The target was a segment of the retrovirus-related Pol polyprotein from transposon TNT 1-94, found in rosid plants. Its binding site lay on helices, where hydrophobic Ile33, Leu83, Ile87 and Ile91 sat among polar residues such as Asn34, His37 and Thr88 and charged ones such as Lys30, Glu41 and Lys44.

Target sequence: MKYTKKDTIRQRSIIGNYYHWEMTEEKDIKIQINEYHKLLEDLKSKNLFLPNVFILELLIEKLLENWTNYKKHLKHRHKKISLTDLITHIIIEDANRKECAVAKAKSLATKANVV

The binder was a 114-residue nanobody that met this surface mainly through its three loops, CDR1, CDR2 and CDR3.

Starting sequence: QVQLVETGGGLVQPGGSLRLSCTASGFTVSDYIMTWYRQAPGKQRELVAVILGGDDRANYTDSVRGRFTISRDNTKNMVYLQMNSLKPEDTAVYYCNVLDSDSWGQGTQVTVSS

Predicted complex (target, then binder):
């Protein structure tokens, strides 16, 4: 008889899946945003609705350490943003981070040209 | 396995319109964030539009806002991109995707030229 490390993830309810969800460094952030969104849709399918503020703030808080400056920027915005705004901004920011130094150099070159 | 087939591209004059279609299989489009991207020759693939699963909420990059409309038909498992007031800089191969997939279709060529 083998004793194996118990893993109950296959037996978890929709609520359990949401509760245990975490971002990791190993996955692309866009994949993880869609995982989070799918969990929310699963909750909705069972008539479990979360407040918009909770959904938005939790996603922001789950962003990893390498997104700390972006988190601060989001938290200090004067305007309310929607979930689509947040997701769109994260997709664009991720693309910007993955672009080569040319895009960053263009932005810095614009500032540096002021003598 | 996720499959995405884009159709509806073509040659159109500036100011014209096209409607792109995306047929999805292997998943339910209403469960996921669906996107349109485009890639011009020699450029990186860039986001164009986003639509959330479960409702009509959508967003767009500034370059297409007010001209393009993303939508979906959940009964057909399809996503659309209505493109109006087309400009030469909209010339690209257009791709739909589920946000978390490495499965890209072949795309559909849109060429805006006089």
């Amino acid at each position: 008889m083998k004793y194996t490390k118990k893993d109950t993830i296959r037996q978890r309810s929709i609520i359990g899946n949401y509760y245990h969800w975490e971002m990791t460094e190993e996955k692309d952030i866009k994949i993880q945003i869609n995982e989070y969104h799918k969990l929310l849709e699963d909750l909705k399918s069972k008539n479990l609705f979360l407040p918009n503020v909770f959904i938005l703030e939790l996603l922001i808080e789950k962003l990893l350490e390498n997104w700390t400056n972006y988190k601060k920027h989001l938290k200090h915005r004067h305007k309310k943003i929607s979930l689509t705004d947040l997701i769109t901004h994260i997709i664009i920011e991720d693309a910007n981070r993955k672009e080569c130094a040319v895009a960053k150099a263009k932005s810095l070159a614009t500032k540096a040209n002021v003598v | 396995q996720v499959q995405l087939v884009e159709t509806g591209g073509g040659l159109v004059q500036p100011g014209g319109s096209l409607r792109l279609s995306c047929t999805a299989s292997g998943f339910t489009v209403s469960d996921y964030i669906m996107t349109w991207y485009r890639q011009a020759p020699g450029k990186q693939r860039e986001l164009v539009a986003v639509i959330l699963g479960g409702d009509d909420r959508a967003n767009y990059t500034d370059s297409v806002r007010g001209r393009f409309t993303i939508s979906r038909d959940n009964t057909k498992n399809m996503v659309y991109l209505q493109m109006n007031s087309l400009k030469p800089e909209d010339t690209a191969v257009y791709y739909c995707n589920v946000l978390d997939s490495d499965s890209w279709g072949q795309g559909t060529q849109v060429t805006v030229s006089s």

Numbering runs sequentially along each chain, without an antibody scheme. Each variant was built from and compared with the parent, the best design up to that point. All structures and binding effects here were computed, and confirming them would take experiments.

## Asp31Glu

With Asp31Glu applied in CDR1, predicted binding was maintained. Aspartate had rested against target Lys38, while the longer glutamate kept the charge but only brushed Lys38 and His37. The parent was kept.

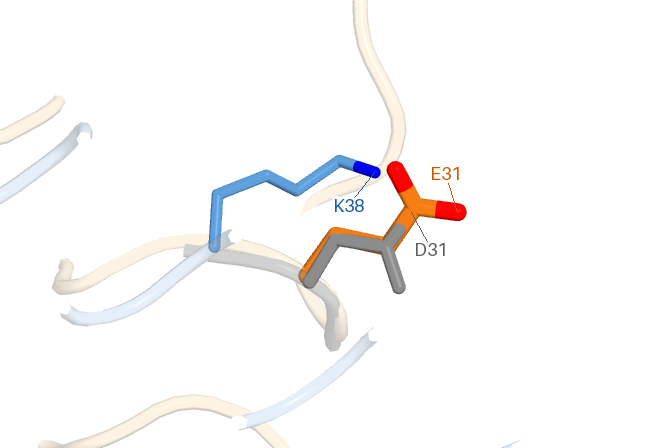
Asp31Glu beside target Lys38, with the old side chain in gray, the new one in orange and target residues in blue. Dashes in these pictures mark polar contacts in a single prediction; the description keeps to bonds found in a majority of the models.

## Ile33Gln

The next variant tried Ile33Gln in CDR1, and modelled binding dropped sharply. The binder's isoleucine had packed against target Asn34, His37 and Ile87, with its backbone hydrogen-bonded to Asn34. The variant could not be placed reliably and was discarded. A polar amide probably suited this partly hydrophobic spot poorly.

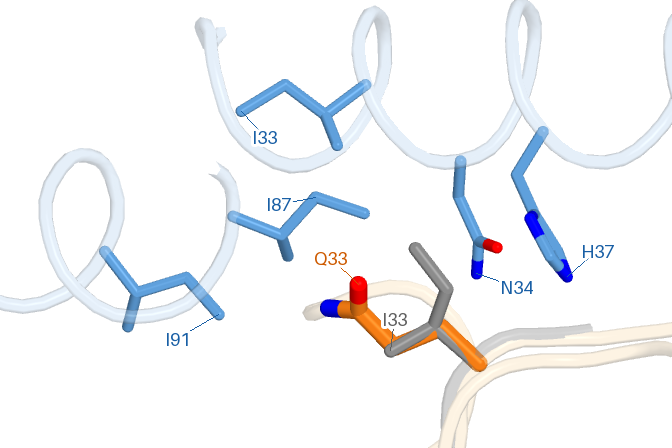
Ile33Gln overlaid on the parent's pose, near target Ile33, Asn34, His37, Ile87 and Ile91.

## Gly53Ala and Val98Ala

Predicted binding after Gly53Ala in CDR2 and Val98Ala in CDR3 remained comparable. Alanine preserved position 53's backbone hydrogen bond to target His37, and shortening position 98 cost only a faint touch on target Asn34. Neither change was kept.

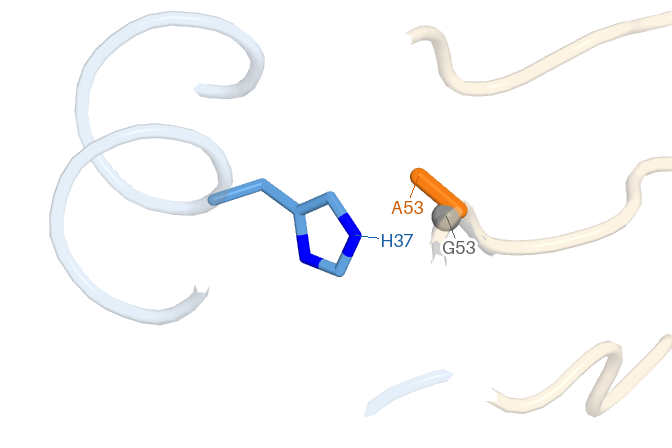
Gly53Ala next to target His37.

## Ile33Asn and Asp100Leu

Ile33Asn with Asp100Leu in CDR3 seemed to diminish predicted affinity greatly. No dependable pose emerged to show what became of position 33's packing or Asp100's contact with target Ile31. Another amide at 33 was the likelier culprit, though leucine could have contributed. The parent stayed.

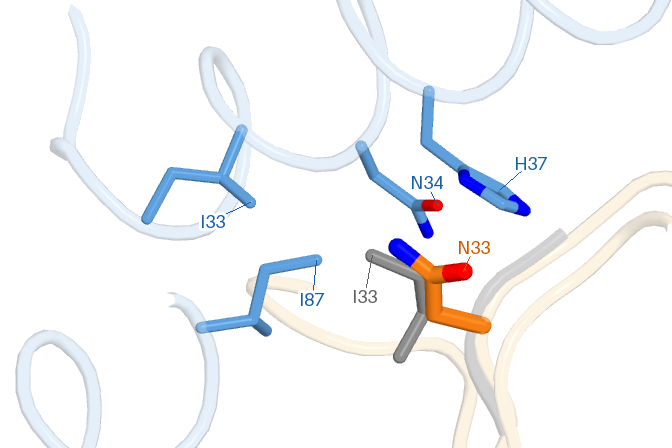
Ile33Asn overlaid on the parent's pose, near target Ile33, Asn34, His37 and Ile87.

## Gly54Ser and Leu99Ile

With Gly54Ser in CDR2 and Leu99Ile in CDR3, predicted binding was enhanced. Glycine had only grazed target Glu41, whereas serine hydrogen-bonded to it through both backbone and hydroxyl. Isoleucine kept leucine's packing on target Lys30, Asn34 and Ile91 but lost target Ile33. The binder's Asp100 also gained a hydrogen bond to Asn34.

A hydroxyl is a natural partner for a carboxylate, but neither change was tested alone. This variant became the parent.

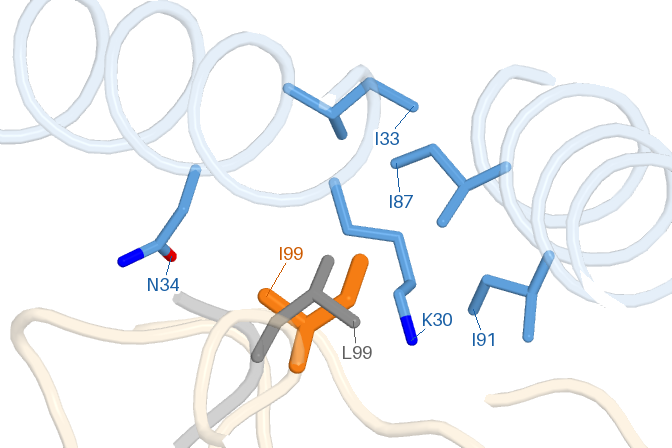
Leu99Ile among target Lys30, Ile33, Asn34, Ile87 and Ile91.

## Ser30Asp and Asp31Glu

When Ser30Asp and Asp31Glu were tried in CDR1, modelled binding held steady. Both positions skimmed the target before and after, around its His37, Lys38 and Glu41. The acidic side chains formed no salt bridge with Lys38, and neither was adopted.

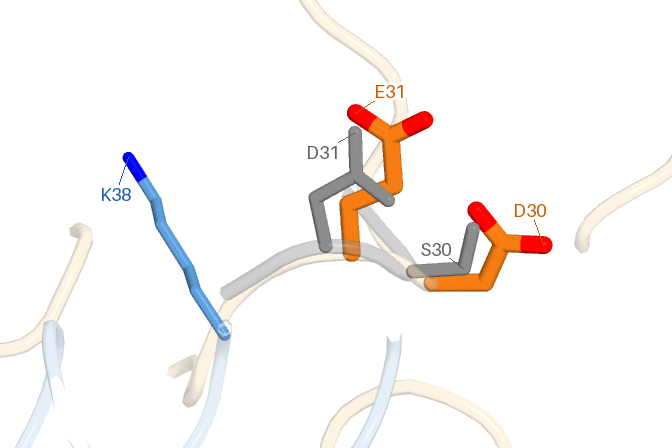
Asp31Glu and Ser30Asp, with target Lys38.

## Asp100Thr

Predicted binding after Asp100Thr in CDR3 improved. Threonine kept the packing on target Ile31 and Asn34 but gave up aspartate's hydrogen bond to Asn34. Elsewhere, the binder's Asp102 gained a salt bridge to target Lys30, and its Ile33 packed against the target's own Ile33.

A neutral, methyl-bearing side chain plausibly made a better neighbor for Ile31 than a carboxylate did. The change was carried forward.

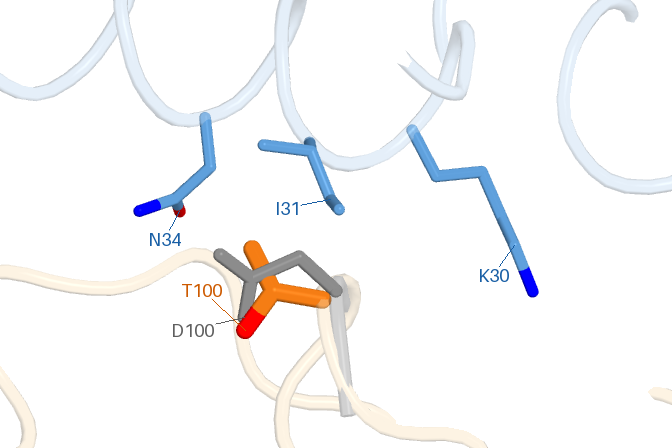
Asp100Thr beside target Lys30, Ile31 and Asn34.

## Asn59Val

Asn59Val in CDR2 seemed to cut predicted affinity severely. Asparagine had hydrogen-bonded to the backbone of target Thr84 and to Asp85 and Thr88. Valine packed against the same residues but has no polar group to offer them, which probably explained the loss. Framework Leu47 also stopped packing on target Ile91. Asn59 stayed.

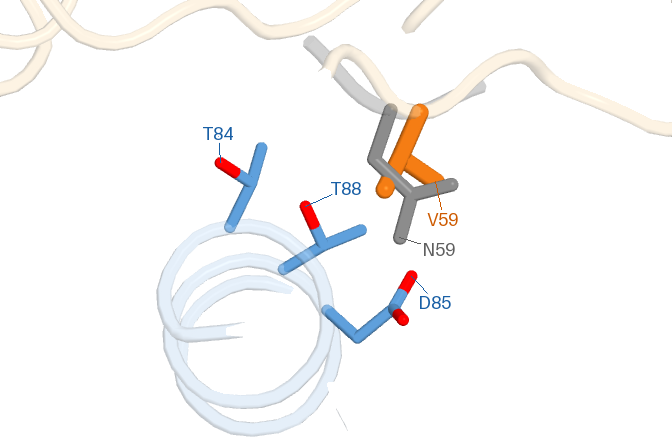
Asn59Val facing target Thr84, Asp85 and Thr88.

## Val29Ile and Tyr32Asn

With Val29Ile and Tyr32Asn applied in CDR1, binding was predicted to strengthen. Position 29 made no lasting target contact in either form. At 32, tyrosine's packing on target Asn34 gave way to a hydrogen bond, a pairing that suits two amides. The binder's Asp31 gained packing on target Glu41, while its Ile33 lost target Ile87.

Asn32 offered the more direct explanation, though Ile29 might have reshaped the loop. Both entered the parent.

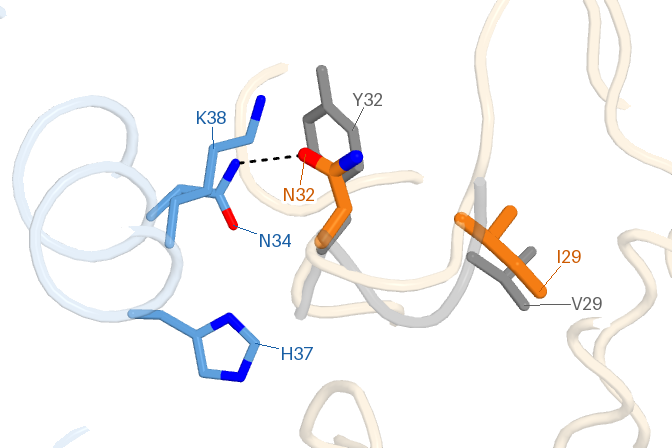
Tyr32Asn and Val29Ile, with target Asn34, His37 and Lys38.

## Ile33Gln and Asn59Arg

Ile33Gln was tried with Asn59Arg, and modelled binding fell steeply. The pair replaced both the side chain packed against target Ile33 and His37 and the amide bonded to target Thr84, Asp85 and Thr88. No trustworthy pose resulted. Gln33 had already been damaging alone, so arginine's effect remained unknown. Both were dropped.

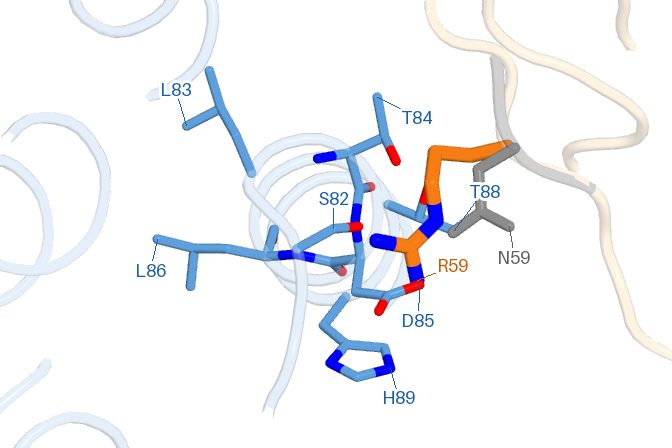
Asn59Arg overlaid on the parent's pose, near target Thr84, Asp85 and Thr88.

## Val50Tyr and Ile99Glu

Predicted binding after Val50Tyr in CDR2 and Ile99Glu in CDR3 deteriorated badly, and the pair was rejected. Valine had lightly touched target Ile87, Thr88 and Ile91, while isoleucine had packed on Lys30, Asn34 and Ile91. The variant's placement was uncertain. Tyrosine may have crowded the interface, or glutamate may have put a charge against hydrophobic Ile91.

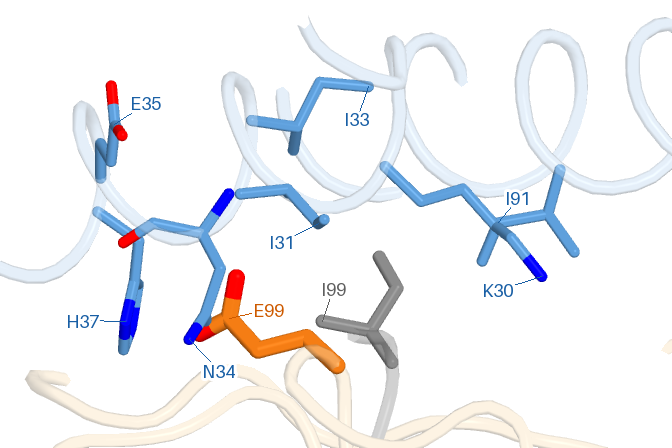
Ile99Glu overlaid on the parent's pose, near target Lys30, Ile33, Asn34 and Ile91.

## Ser54His and Arg57Asp

Ser54His with Arg57Asp, both in CDR2, seemed to leave predicted affinity intact. Histidine lost serine's hydrogen bonds to target Glu41, and the binder's Asp55 lost its salt bridge to target Lys44. Meanwhile, Asp57 removed arginine's positive charge from beside Lys44 and just reached target Thr84. These effects may have cancelled, or each may have been small. The parent was unchanged.

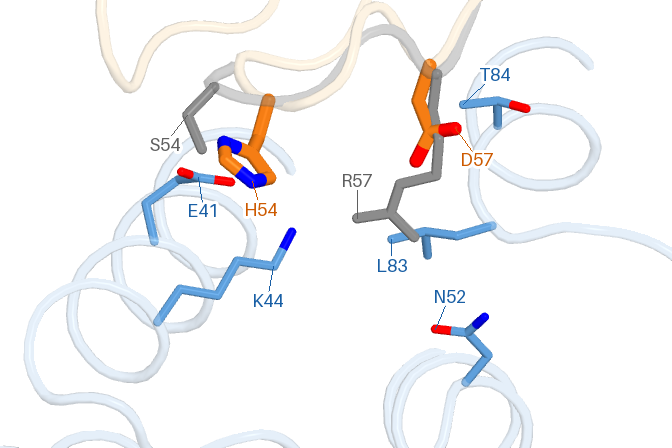
Arg57Asp and Ser54His, with target Glu41, Lys44 and Thr84.

## Arg57Asn

With Arg57Asn applied alone, predicted binding stayed about level. Asparagine removed the like-charge pairing with target Lys44 and packed on target Thr84. The apparent repulsion had probably cost little, and Arg57 remained.

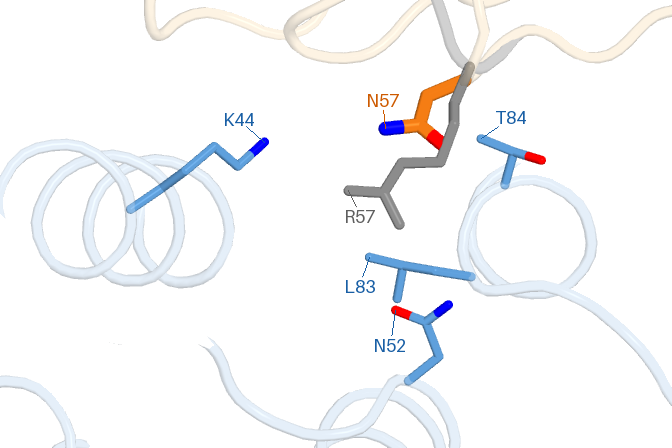
Arg57Asn near target Lys44, Asn52, Leu83 and Thr84.

## Leu52Ile

Leu52Ile was tried in CDR2, and modelled binding held steady. Both side chains packed on target Leu83 and Thr84, with isoleucine trading His37 for Ile87. This patch appeared to accept either hydrophobic shape, and the parent kept leucine.

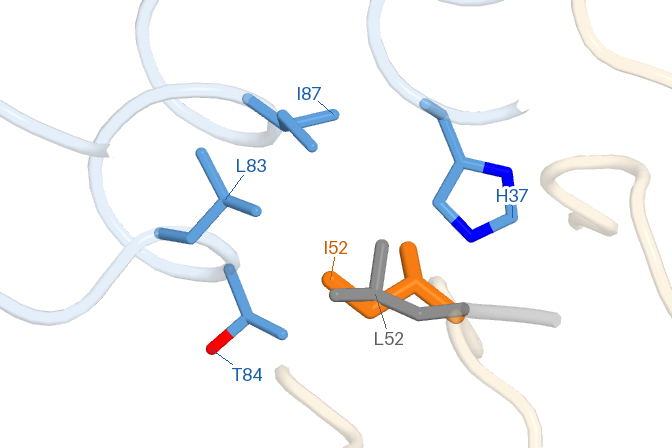
Leu52Ile among target His37, Leu83, Thr84 and Ile87.

## Ile33Leu and Ile99Pro

Predicted binding after Ile33Leu and Ile99Pro worsened greatly. Leucine kept the backbone hydrogen bond to target Asn34 and added packing on Asn34 and Ile87. Proline lost target Ile91, and the neighboring Thr100 came away from target Ile31 and Asn34. Proline's constrained backbone may have distorted CDR3, though leucine could not be cleared. Neither was kept.

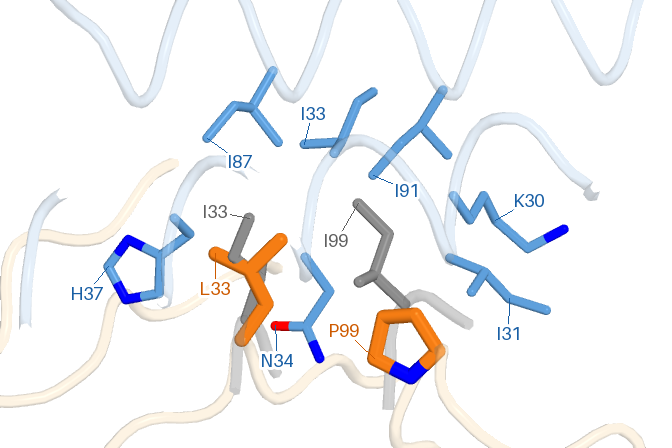
Ile33Leu and Ile99Pro, with target Ile31, Asn34, Ile87 and Ile91.

## Val50Asn and Arg57Trp

Val50Asn with Arg57Trp seemed to diminish predicted affinity. Asn50 replaced valine's light contacts with a hydrogen bond to target Thr88, and Trp57 packed on target Asn52, Leu83 and Thr84, with no charge left to oppose Lys44. These apparent gains did not explain the decline, though placing an amide near target Ile87 and Ile91 may have been costly. The parent stood.

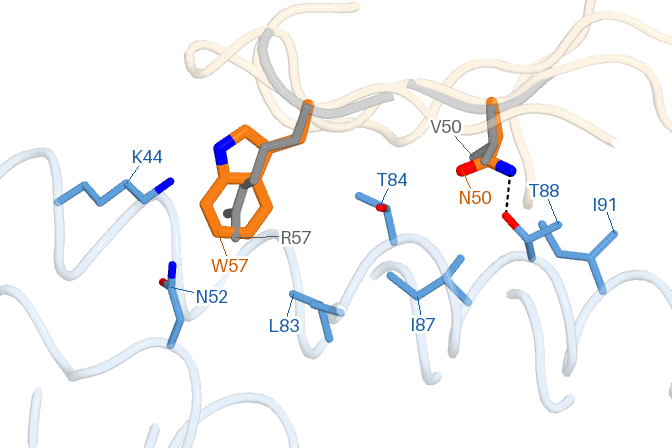
Arg57Trp and Val50Asn, with target Asn52, Leu83, Thr84 and Thr88.

## Asn32Trp and Ile33Val

With Asn32Trp and Ile33Val applied, predicted binding was greatly reduced. Tryptophan packed on target Asn34 and Lys38 but lacked asparagine's hydrogen bond. The smaller valine kept its backbone bond to Asn34 and reached target Ile87, but lost target Ile33. The salt bridge from the binder's Asp102 to target Lys30 also disappeared. Either change could have been responsible, and both were discarded.

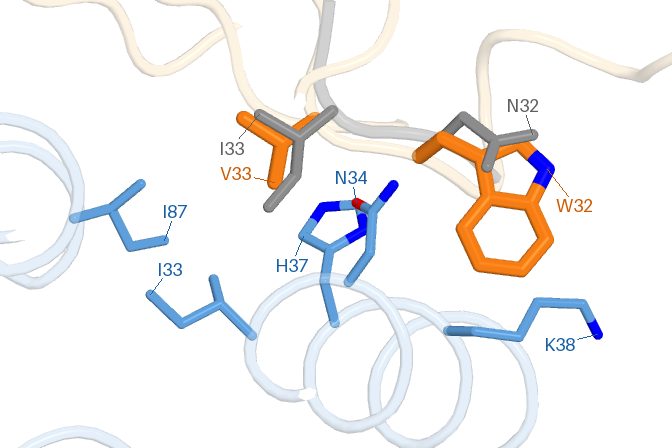
Ile33Val and Asn32Trp, with target Ile33, Asn34, His37, Lys38 and Ile87.

## Ala58Asn and Asp102Tyr

When Ala58Asn in CDR2 and Asp102Tyr in CDR3 were tried, modelled binding was about the same. Position 58 went from brushing target Thr84 to forming a backbone hydrogen bond with it. Tyrosine exchanged the Lys30 salt bridge for packing there and hydrogen bonds to target Asp28 and Lys98. This looked like an even trade, and neither change was adopted.

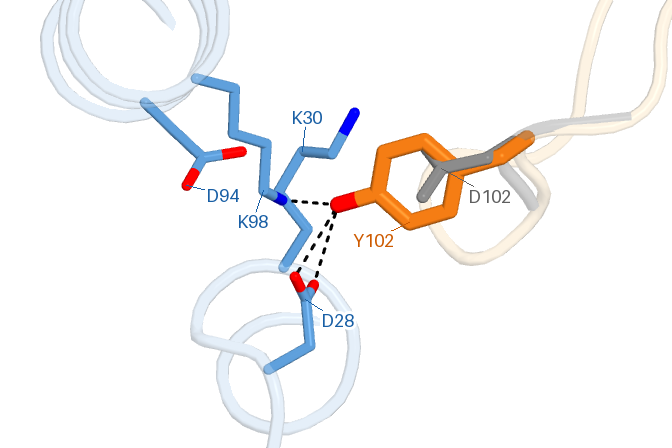
Asp102Tyr among target Asp28, Lys30, Asp94 and Lys98.

## Asp31Gly and Ile99Phe

Predicted binding after Asp31Gly and Ile99Phe deteriorated sharply. Glycine lost aspartate's backbone hydrogen bond to target His37 and its packing on Lys38 and Glu41. Phenylalanine extended position 99's packing to target Ile33 and Ile87, yet the binder's Asn32 and Ile33 both lost their hydrogen bonds to target Asn34. The bulky ring may have displaced CDR1, or glycine may have loosened it. The parent was retained.

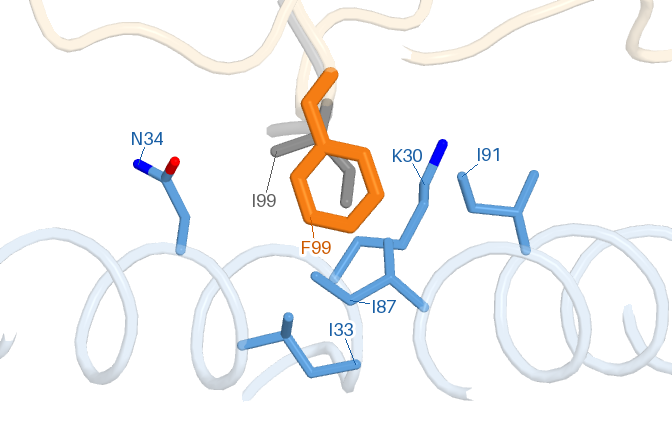
Ile99Phe among target Lys30, Ile33, Asn34, Ile87 and Ile91.

## The resulting design

The best design overall carried Val29Ile, Tyr32Asn, Gly54Ser, Leu99Ile and Asp100Thr. It was predicted to bind far better than the starting nanobody, with a confidently modelled interface.

Final sequence: QVQLVETGGGLVQPGGSLRLSCTASGFTISDNIMTWYRQAPGKQRELVAVILGSDDRANYTDSVRGRFTISRDNTKNMVYLQMNSLKPEDTAVYYCNVITSDSWGQGTQVTVSS

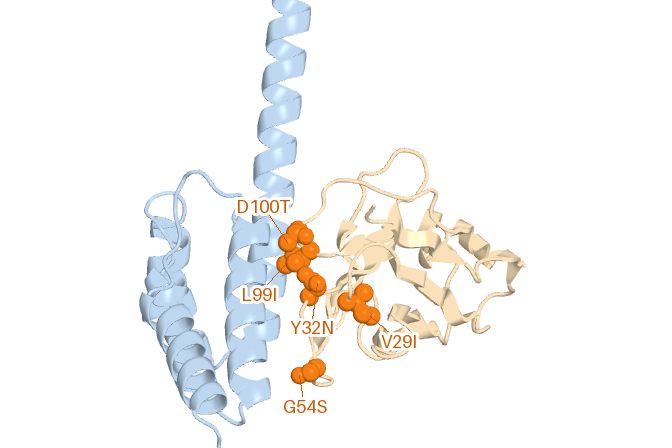
The whole final complex, with the target in pale blue, the binder in pale orange and side chains that differ from the start as orange spheres.

## What this target wants

The predictions favored modestly sized hydrophobic side chains beside well-placed polar ones. Single changes gave the clearest evidence: isoleucine at binder position 33 against target Ile33 and His37, asparagine at 59 to bond with target Thr84, Asp85 and Thr88, and threonine over aspartate at 100 beside target Ile31. Position 52 accepted leucine or isoleucine against target Leu83.

Paired changes gave more tentative support to isoleucine at binder position 99 against target Ile91, asparagine at 32 for target Asn34, and serine at 54 for target Glu41. Position 57 tolerated arginine, asparagine or aspartate, and the salt bridges from 55 and 102 appeared replaceable.

The predictions argued against a polar amide at 33 or valine at 59. Glutamate, proline and phenylalanine at 99, and tyrosine or asparagine at 50, also looked risky, although each came with a second change. Extra contact alone was a poor guide, and the favored designs kept CDR1 hydrogen-bonded to target Asn34 and CDR2 anchored to the helix bearing Thr84 and Thr88.